# A nanobody on frataxin: what the interface rewarded

The target was frataxin from Pleistophoridae, possibly one domain of the full protein. Frataxins are small proteins best known for their link to iron-sulfur cluster assembly.

Target sequence: MLQKIADQRSYLTAAHNTLTALEKKLDNDYGEIEHNNNVIEYTVDGVGRYVVSRQPSVMELWVSSPITGPSKFGMVEKKFVEKKNGMEIMKYFEMEMERIKRMLGNR

The binder was a nanobody, a single antibody domain that reaches its target mainly through three loops, CDR1, CDR2 and CDR3. Its residues are numbered straight along the chain.

Starting binder sequence: QVQLAESGGGLVQPGGSLRLSCSASGGTDGINVMGWYRQAPGKQRELVASINMKEPGITNYADSVKGRFTISRDNVEKRVYLEMNNLKPEDTAVYYCNALKGLDEYWGQGTQVTVSS

The predicted pose of the binder on its target:
Amino acid sequence: MLQKIADQRSYLTAAHNTLTALEKKLDNDYGEIEHNNNVIEYTVDGVGRYVVSRQPSVMELWVSSPITGPSKFGMVEKKFVEKKNGMEIMKYFEMEMERIKRMLGNR
Amino acid sequence: QVQLAESGGGLVQPGGSLRLSCSASGGTDGINVMGWYRQAPGKQRELVASINMKEPGITNYADSVKGRFTISRDNVEKRVYLEMNNLKPEDTAVYYCNALKGLDEYWGQGTQVTVSS
């Protein structure tokens, strides 16, 4: 019981910190960001819409990408890591931003 | 392994038209974006056009080709096309098909387009 309560508090803190950092990264000239009810939406004209959502029941962050499709990031030591490849969510978005920049070119 | 095959390149006079085709094979489920890039001698490879394979109507074009080039797709057969109209000498390049599947990126062999009098 105490371990699960501590784990859930740790998740909520890590998720909050991660989403806050992500909002800063996505507050840029390439797209429009909106944060509603534990969901971040980031829309890039010509590319599509990203959706990032909290999933507290499984202690994950879920991402829908117009480029890479769905990804699920589980918590490991206060960071969120994609299950299939071990990529941390902030690095994942660095890569997605590079793809967006290349797709937008000199617009 | 996704394999991309381009066709339709060639020599054309300024003001002419060409239609490029690219077919994808080998594990094409999960390809979300396809597109065309080009590389002229001594220049970096640059985007020409891209199209979302899951949400029709989401397309993007380099400014230099807007109004002249049209990207389209056949999602059933995983093909993309680039219709190039009013071609200019500046469009001379090798054109490469590109596909994005998850974190992986695939390229075709390229097809030469030459616009010359």

Every structure and every outcome described here was computed by a predictive model; none has been tested at the bench.

The site combined a helix carrying target Tyr92, Arg99, Arg102 and Met103 with neighboring loops and strands, including target Gly46, Val47 and Ile67. It therefore offered both greasy surface and positive charge. In the starting binder, CDR1 residues Asn32 and Val33 met target Ile67, and CDR2 residue Ile58 lay against target Gly46 and Val47. In CDR3, Leu100 covered target Ile67, Leu103 covered target Tyr92, and Glu105 formed a salt bridge with target Arg102.

Each mutant was compared with the template, meaning the best design up to that point.

## 1. Asn52Tyr

The Asn52Tyr mutant was annotated as strongly affinity-lowering, by prediction. In the template, Asn52 sat in CDR2 and only grazed target Val47 and Pro66. With tyrosine there, the model found no placement of the complex it could trust, so there were no new contacts to read. The likely problem was size: tyrosine is far bulkier than asparagine. The template kept Asn52.

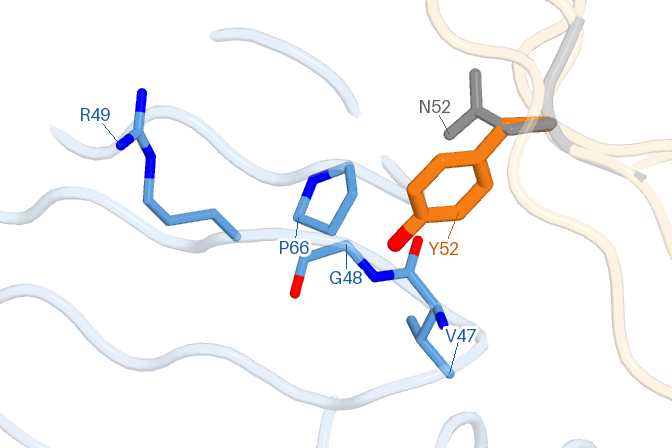
Asn52Tyr laid onto the earlier design's pose, with the old side chain in gray, the new one in orange and target residues Val47, Gly48, Arg49 and Pro66 in blue. Only one of the repeated predictions is pictured each time, with dashes for its possible hydrogen bonds; only those that persist from model to model count as bonds in the text.

## 2. Ser50Asn with Leu103Phe

For the mutant joining Ser50Asn and Leu103Phe, the predicted strength of binding grew. In CDR2, Ser50 had made only slight contact with target Met103; Asn50 lay against it, and its side chain hydrogen-bonded to that residue's backbone. In CDR3, Phe103 kept Leu103's contact with target Tyr92 and added target Thr68, though the backbone hydrogen bond from position 103 to target Arg99 disappeared. Framework residue Leu47 moved its contact from target Met103 to Gly105. Phenylalanine's larger aromatic surface may have helped, but the two changes came together and could not be credited separately. Both entered the template.

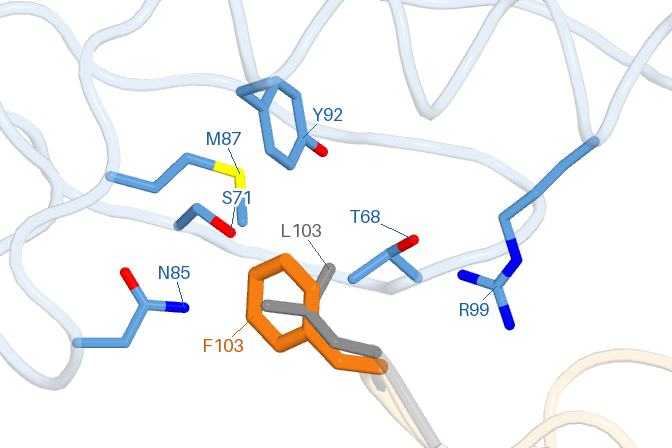
The Leu103Phe change, shown with target residues Thr68, Ser71, Asn85, Met87, Tyr92 and Arg99.

## 3. Leu100Glu

With Leu100Glu, predicted binding deteriorated sharply relative to the template. Leu100, in CDR3, had rested against target Ile67, one greasy side chain on another. The glutamate mutant gave no dependable arrangement of the two proteins. A plausible reason is that a charged side chain was a poor partner for Ile67. The change was dropped and Leu100 stayed.

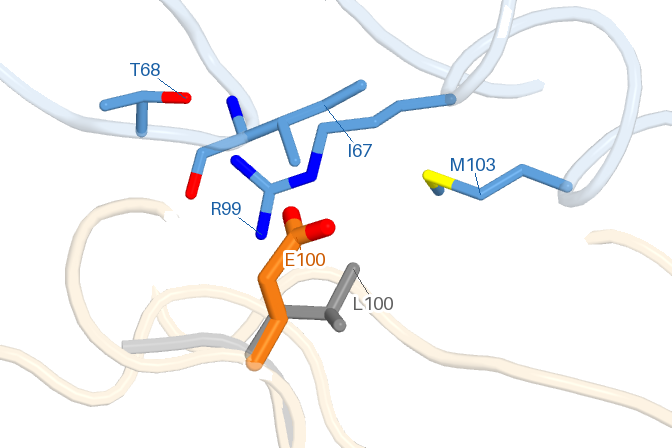
Leu100Glu laid onto the earlier design's pose, near target residues Ile67, Thr68, Arg99 and Met103.

## 4. Asp104Tyr

Computed against the template, Asp104Tyr came out positive for binding. Asp104, in CDR3, had made only marginal contact with target Arg99. In the mutant, the backbone of Tyr104 hydrogen-bonded to that arginine. This was a bond from the main chain, so it did not show what the tyrosine side chain itself contributed. Nor did simple charge explain the gain, since aspartate's negative charge should have suited an arginine. Tyr104 joined the template.

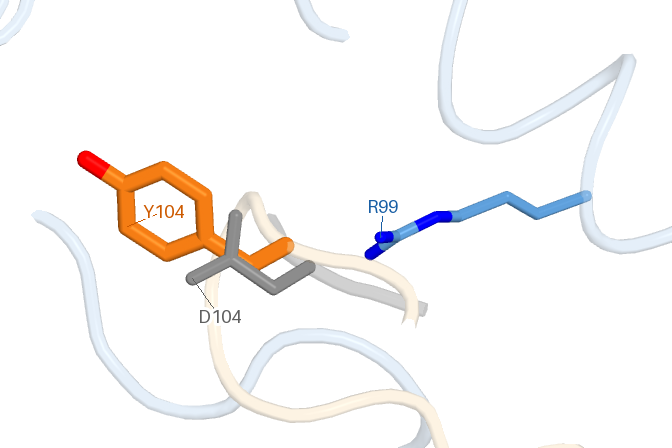
The Asp104Tyr change beside target Arg99.

## 5. Phe103Leu

The change Phe103Leu returned position 103 to its starting residue, now in the newer template, and the binder's predicted hold on the target became much looser. Phe103 had by this point touched target Thr68, Glu82, Met87, Tyr92 and Met95. Leu103 kept only Tyr92 from that group, while regaining a backbone hydrogen bond to target Arg99. The hydrogen bond between framework Tyr37 and target Arg102 was also lost. Leucine was probably too small to cover the same patch. This single change supported the value of Phe103, which stayed in the template.

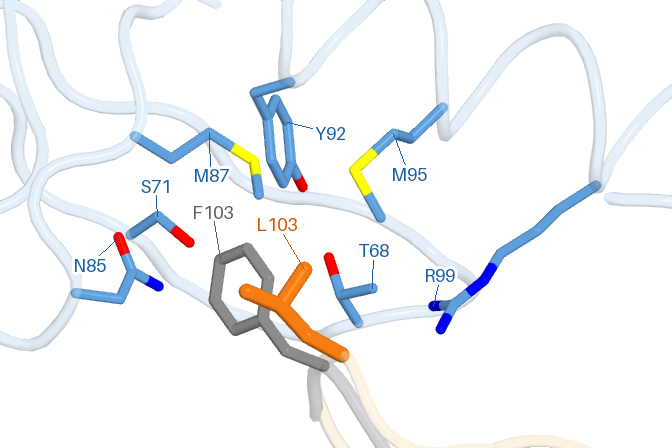
The Phe103Leu change, with target residues Thr68, Ser71, Asn85, Met87, Tyr92, Met95 and Arg99.

## 6. Asn52Lys

The Asn52Lys mutant was annotated as strongly affinity-lowering, again a prediction. Asn52 still only skimmed target Val47 and Pro66 in the template, and the lysine version yielded no reliable placement. Lysine and tyrosine differ in charge and aromaticity, but both are larger than asparagine. Their shared failure fitted a position with little spare room. Asn52 remained in the template.

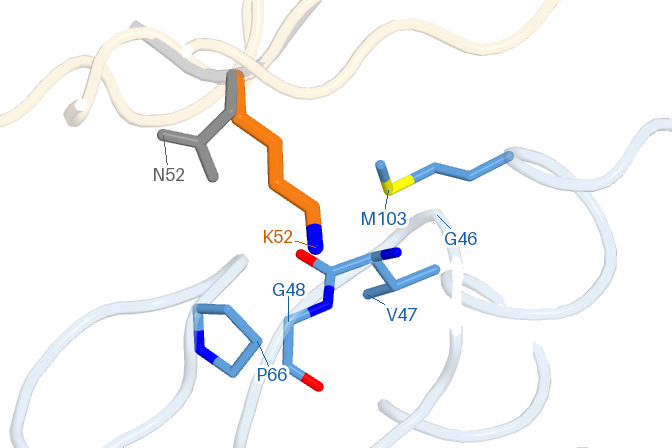
Asn52Lys laid onto the earlier design's pose, near target residues Gly46, Val47, Gly48, Pro66 and Met103.

## 7. Leu100Ile

For the Leu100Ile mutant, the predicted strength of binding persisted, roughly level with the template. Ile100 rested on target Ile67 just as Leu100 had. Elsewhere, Glu105 gained a salt bridge with target Arg99, while framework Asn60 lost its contact with target Gly46. Leucine and isoleucine are equally greasy and equal in size, which probably explains the small effect. The template was left with Leu100.

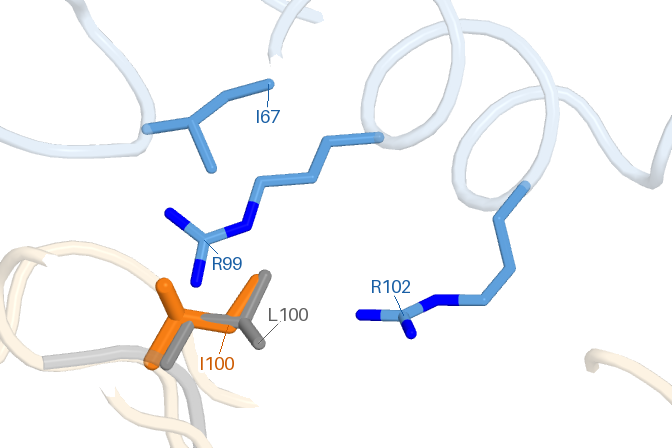
The Leu100Ile change, with target residues Ile67, Arg99 and Arg102.

## 8. Tyr104Arg

With Tyr104Arg, predicted binding deteriorated badly relative to the template. The backbone hydrogen bond from Tyr104 to target Arg99 vanished, leaving Arg104 in only faint contact with that residue. The damage spread: Tyr37 lost its hydrogen bond to target Arg102, and Phe103 lost target Met87 and Met95. A likely cause was repulsion, since the change set a positive charge close to another one. Tyr104 was retained.

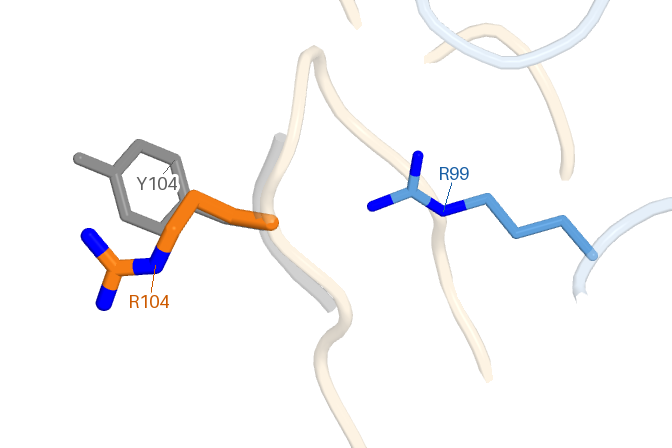
The Tyr104Arg change beside target Arg99.

## 9. Ile58Leu

Computed against the template, Ile58Leu was positive for binding. Ile58, in CDR2, had touched target Gly46 and Val47; Leu58 kept Gly46 but not Val47. Framework Asn60 gained contact with target Met103, while Tyr37 lost its hydrogen bond to target Arg102. Those gains and losses did not clearly account for the better prediction, and the two side chains are equal in size and similarly greasy. The template took on Leu58 all the same.

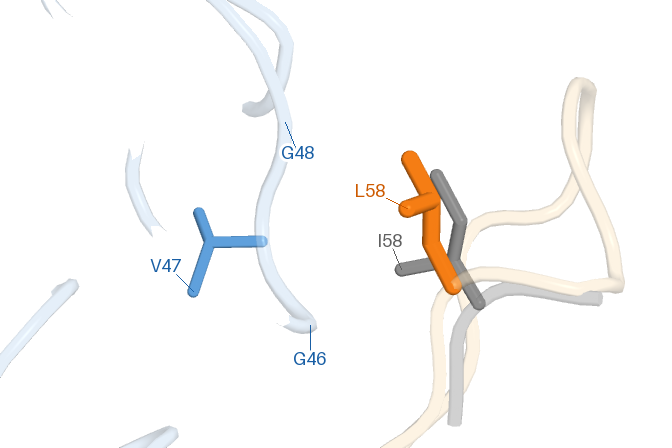
The Ile58Leu change, with target residues Gly46, Val47 and Gly48.

## 10. Asn32Lys

The change was Asn32Lys, in CDR1, and its predicted effect was a looser hold on the target. Asn32 had rested against target Ile67 while its side chain hydrogen-bonded to that residue's backbone. Lys32 still touched Ile67 and added Pro66, but the hydrogen bond was gone. Losing that polar link, with only greasy neighbors in exchange for a charged side chain, probably hurt. The template kept Asn32.

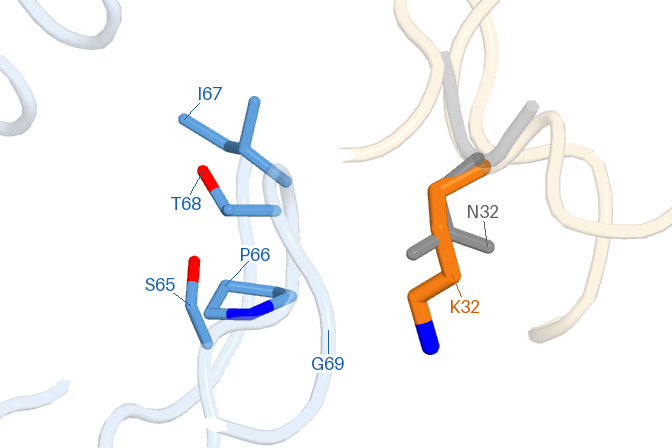
The Asn32Lys change, with target residues Ser65, Pro66, Ile67, Thr68 and Gly69.

## 11. Leu100Phe

The Leu100Phe mutant was annotated as affinity-preserving, by prediction. In the current template, Leu100 touched target Ile67 and Arg99, and Phe100 touched the same pair. Together with the earlier isoleucine result, this suggested that greasy character mattered more here than exact shape. The change brought no advantage, so Leu100 stayed.

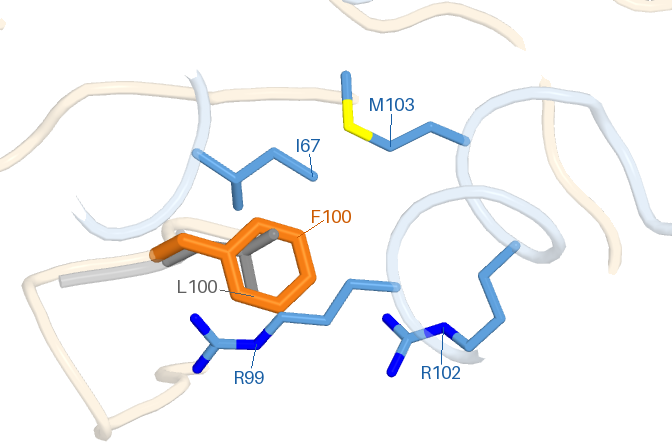
The Leu100Phe change, with target residues Ile67, Arg99, Arg102 and Met103.

## 12. Gly102Ser with Phe103Tyr

For the mutant joining Gly102Ser and Phe103Tyr, the predicted strength of binding persisted at about the template's level. Ser102 kept the backbone hydrogen bond that Gly102 had made to target Arg99. Tyr103 held on to target Thr68, Glu82, Met87 and Tyr92 but gave up Met95. It also gained a hydrogen bond to Glu82 and a backbone one to Arg99. Tyrosine's similar aromatic bulk may have preserved most of the fit. The pair could not be separated here, and neither change was adopted.

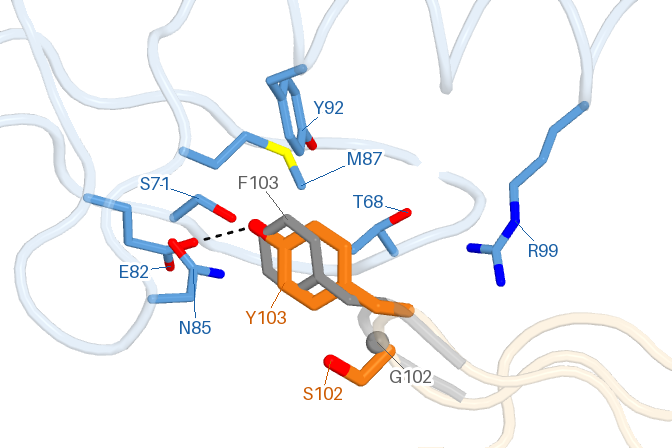
The Phe103Tyr and Gly102Ser changes, with target residues Thr68, Ser71, Glu82, Asn85, Met87, Tyr92 and Arg99.

## 13. Phe103Pro

With Phe103Pro, predicted binding deteriorated heavily relative to the template. Phe103's broad contact with target Thr68, Glu82, Met87, Tyr92 and Met95 shrank to a light brush with Thr68 and Arg99. Leu100 came away from target Ile67, and the backbone hydrogen bonds from Gly102 and Tyr104 to Arg99 were lost. Proline is smaller and not aromatic, so it probably could not fill phenylalanine's place. The template kept Phe103.

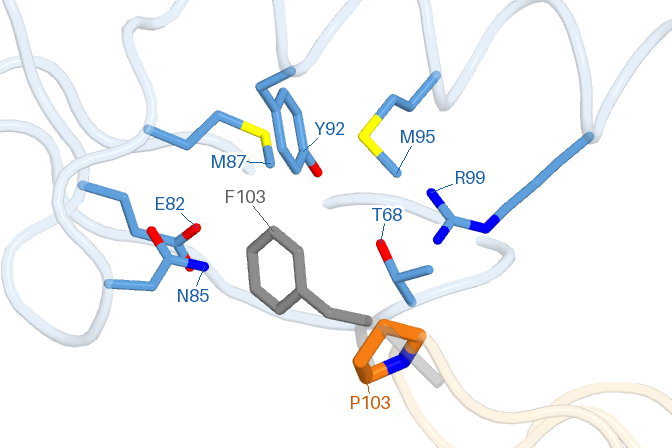
The Phe103Pro change, with target residues Thr68, Glu82, Asn85, Met87, Tyr92, Met95 and Arg99.

## 14. Val33Pro

Computed against the template, Val33Pro was strongly negative for binding. Val33, in CDR1, had touched target Ile67 and Met103, greasy against greasy. The proline mutant produced no arrangement worth interpreting. Proline is greasy too, so polarity was not the obvious fault; its rigid ring may have disturbed the loop. Val33 stayed in the template.

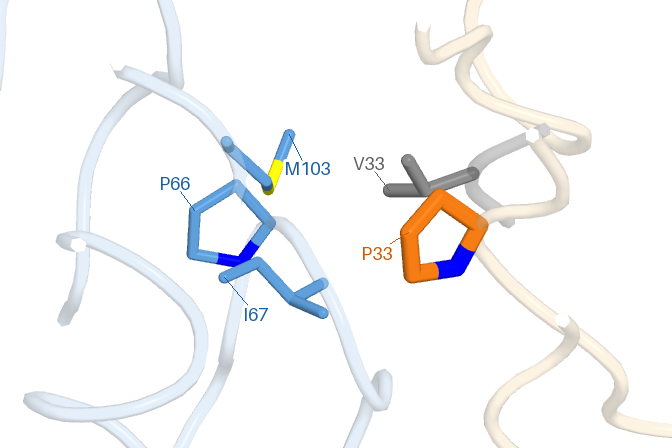
The Val33Pro change, with target residues Pro66, Ile67 and Met103.

## 15. Gly102Tyr with Phe103Arg

The changes were Gly102Tyr and Phe103Arg together, and the binder's predicted hold on the target became looser. Arg103 formed a salt bridge with target Glu82, hydrogen-bonded to Ser71 and touched Thr68, Tyr92 and Arg99, but it lost Met87 and Met95. Tyr102 hydrogen-bonded to Glu82, replacing Gly102's backbone bond to Arg99. Leu100's contact with Ile67 and Tyr104's backbone bond to Arg99 also went. The new polar links apparently did not repay those losses, though the pair left the blame undivided. Neither change was kept.

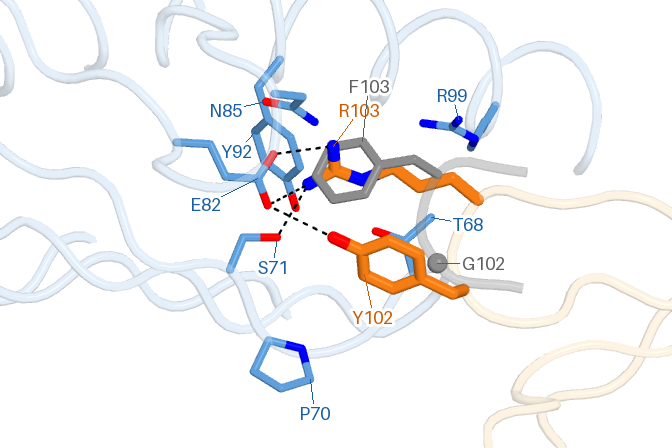
The Phe103Arg and Gly102Tyr changes, with target residues Thr68, Pro70, Ser71, Glu82, Asn85, Tyr92 and Arg99.

## 16. Phe103Tyr

The Phe103Tyr mutant, now tested alone, was annotated as affinity-preserving, by prediction. Tyr103 touched target Thr68, Glu82, Tyr92 and Met95, losing Met87 but gaining a hydrogen bond to Glu82. Tyr37 recovered its hydrogen bond to target Arg102, while Tyr104 lost its backbone bond to Arg99. Tyrosine's ring probably filled much the same space as phenylalanine's. With no net benefit predicted, Phe103 remained.

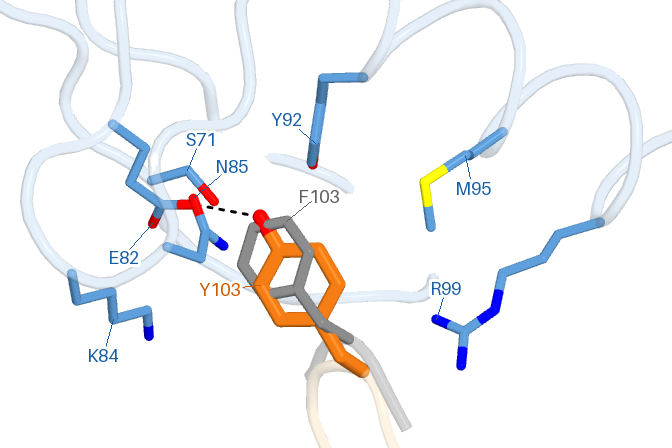
The Phe103Tyr change, with target residues Ser71, Glu82, Lys84, Asn85, Tyr92, Met95 and Arg99.

## 17. Gly102Ala

For the Gly102Ala mutant, the predicted strength of binding persisted, about equal to the template's. Ala102 kept the backbone hydrogen bond to target Arg99. Alanine adds very little bulk, and the contact here came from the main chain, so a muted effect was reasonable. The template stayed with Gly102.

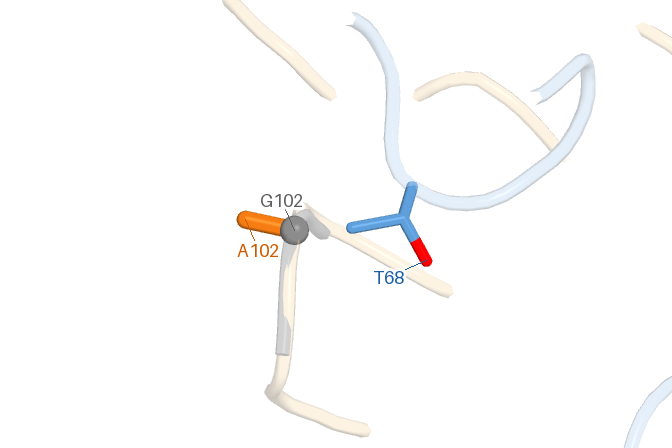
The Gly102Ala change beside target Thr68.

## 18. Glu105Pro

With Glu105Pro, predicted binding deteriorated greatly relative to the template. Glu105, near the end of CDR3, had formed a salt bridge with target Arg102. The proline mutant gave no believable placement. Proline carries no charge and could not replace that salt bridge, which was probably part of the trouble. Glu105 was kept.

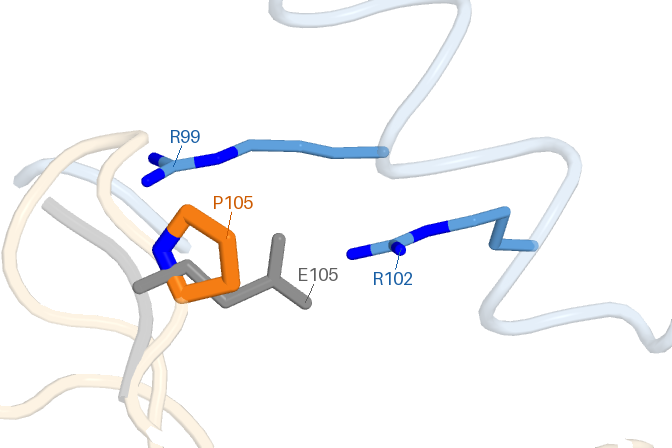
Glu105Pro laid onto the earlier design's pose, near target residues Arg99 and Arg102.

## 19. Phe103Val

Computed against the template, Phe103Val was strongly negative for binding. Val103 touched only target Arg99, abandoning all five residues that Phe103 had covered. Leu100 again lost target Ile67, and Gly102 and Tyr104 lost their backbone hydrogen bonds to Arg99. Valine is greasy but small, so greasiness alone was probably not enough. The template kept Phe103.

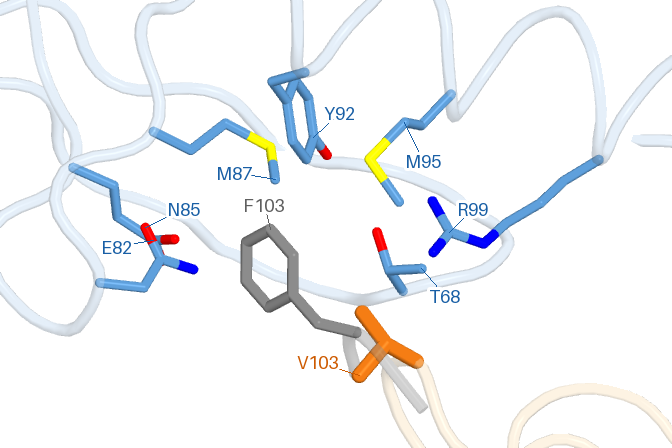
The Phe103Val change, with target residues Thr68, Glu82, Asn85, Met87, Tyr92, Met95 and Arg99.

## The design that came out ahead

The best design carried Ser50Asn, Ile58Leu, Leu103Phe and Asp104Tyr, and its predicted binding was far better than the starting binder's.

Final binder sequence: QVQLAESGGGLVQPGGSLRLSCSASGGTDGINVMGWYRQAPGKQRELVANINMKEPGLTNYADSVKGRFTISRDNVEKRVYLEMNNLKPEDTAVYYCNALKGFYEYWGQGTQVTVSS

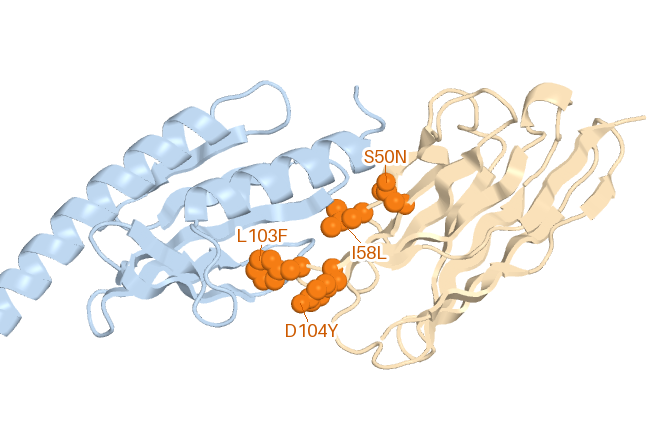
The whole final complex, with the target in pale blue, the binder in pale orange and the side chains that differ from the start as orange spheres.

## What this target wants from a binder

The predictions favored a large aromatic side chain at binder position 103, set among target Thr68, Glu82, Met87, Tyr92 and Met95. Phenylalanine and tyrosine performed alike there, while leucine, valine and proline fell far behind. Arginine also did worse, but only alongside Gly102Tyr, so its own share is unknown.

Position 100 called for a greasy side chain against target Ile67. Leucine, isoleucine and phenylalanine were nearly interchangeable, and glutamate was strongly disfavored. Next to it, position 102 tolerated glycine or alanine, and serine when paired with Phe103Tyr.

Around target Arg99 and Arg102, the predictions favored keeping Glu105 and avoiding added positive charge at position 104. Tyrosine was preferred there over both aspartate and arginine, although its side chain's role was never made clear.

In CDR1, Asn32 was worth keeping for its hydrogen bond to the backbone of target Ile67, and Val33 for its greasy contacts. In CDR2, the compact Asn52 outperformed both larger replacements, and Leu58 was preferred to Ile58 for reasons the contacts left open. Asn50 made promising contacts with target Met103, but it was tested only together with Phe103, so its separate value remains uncertain.

Proline was strongly disfavored at all three positions where it was tried: 33, 103 and 105. Overall, the predictions favored a broad aromatic anchor, greasy cover over target Ile67, a negative charge facing target Arg102, and small polar residues where CDR1 and CDR2 meet the target's backbone.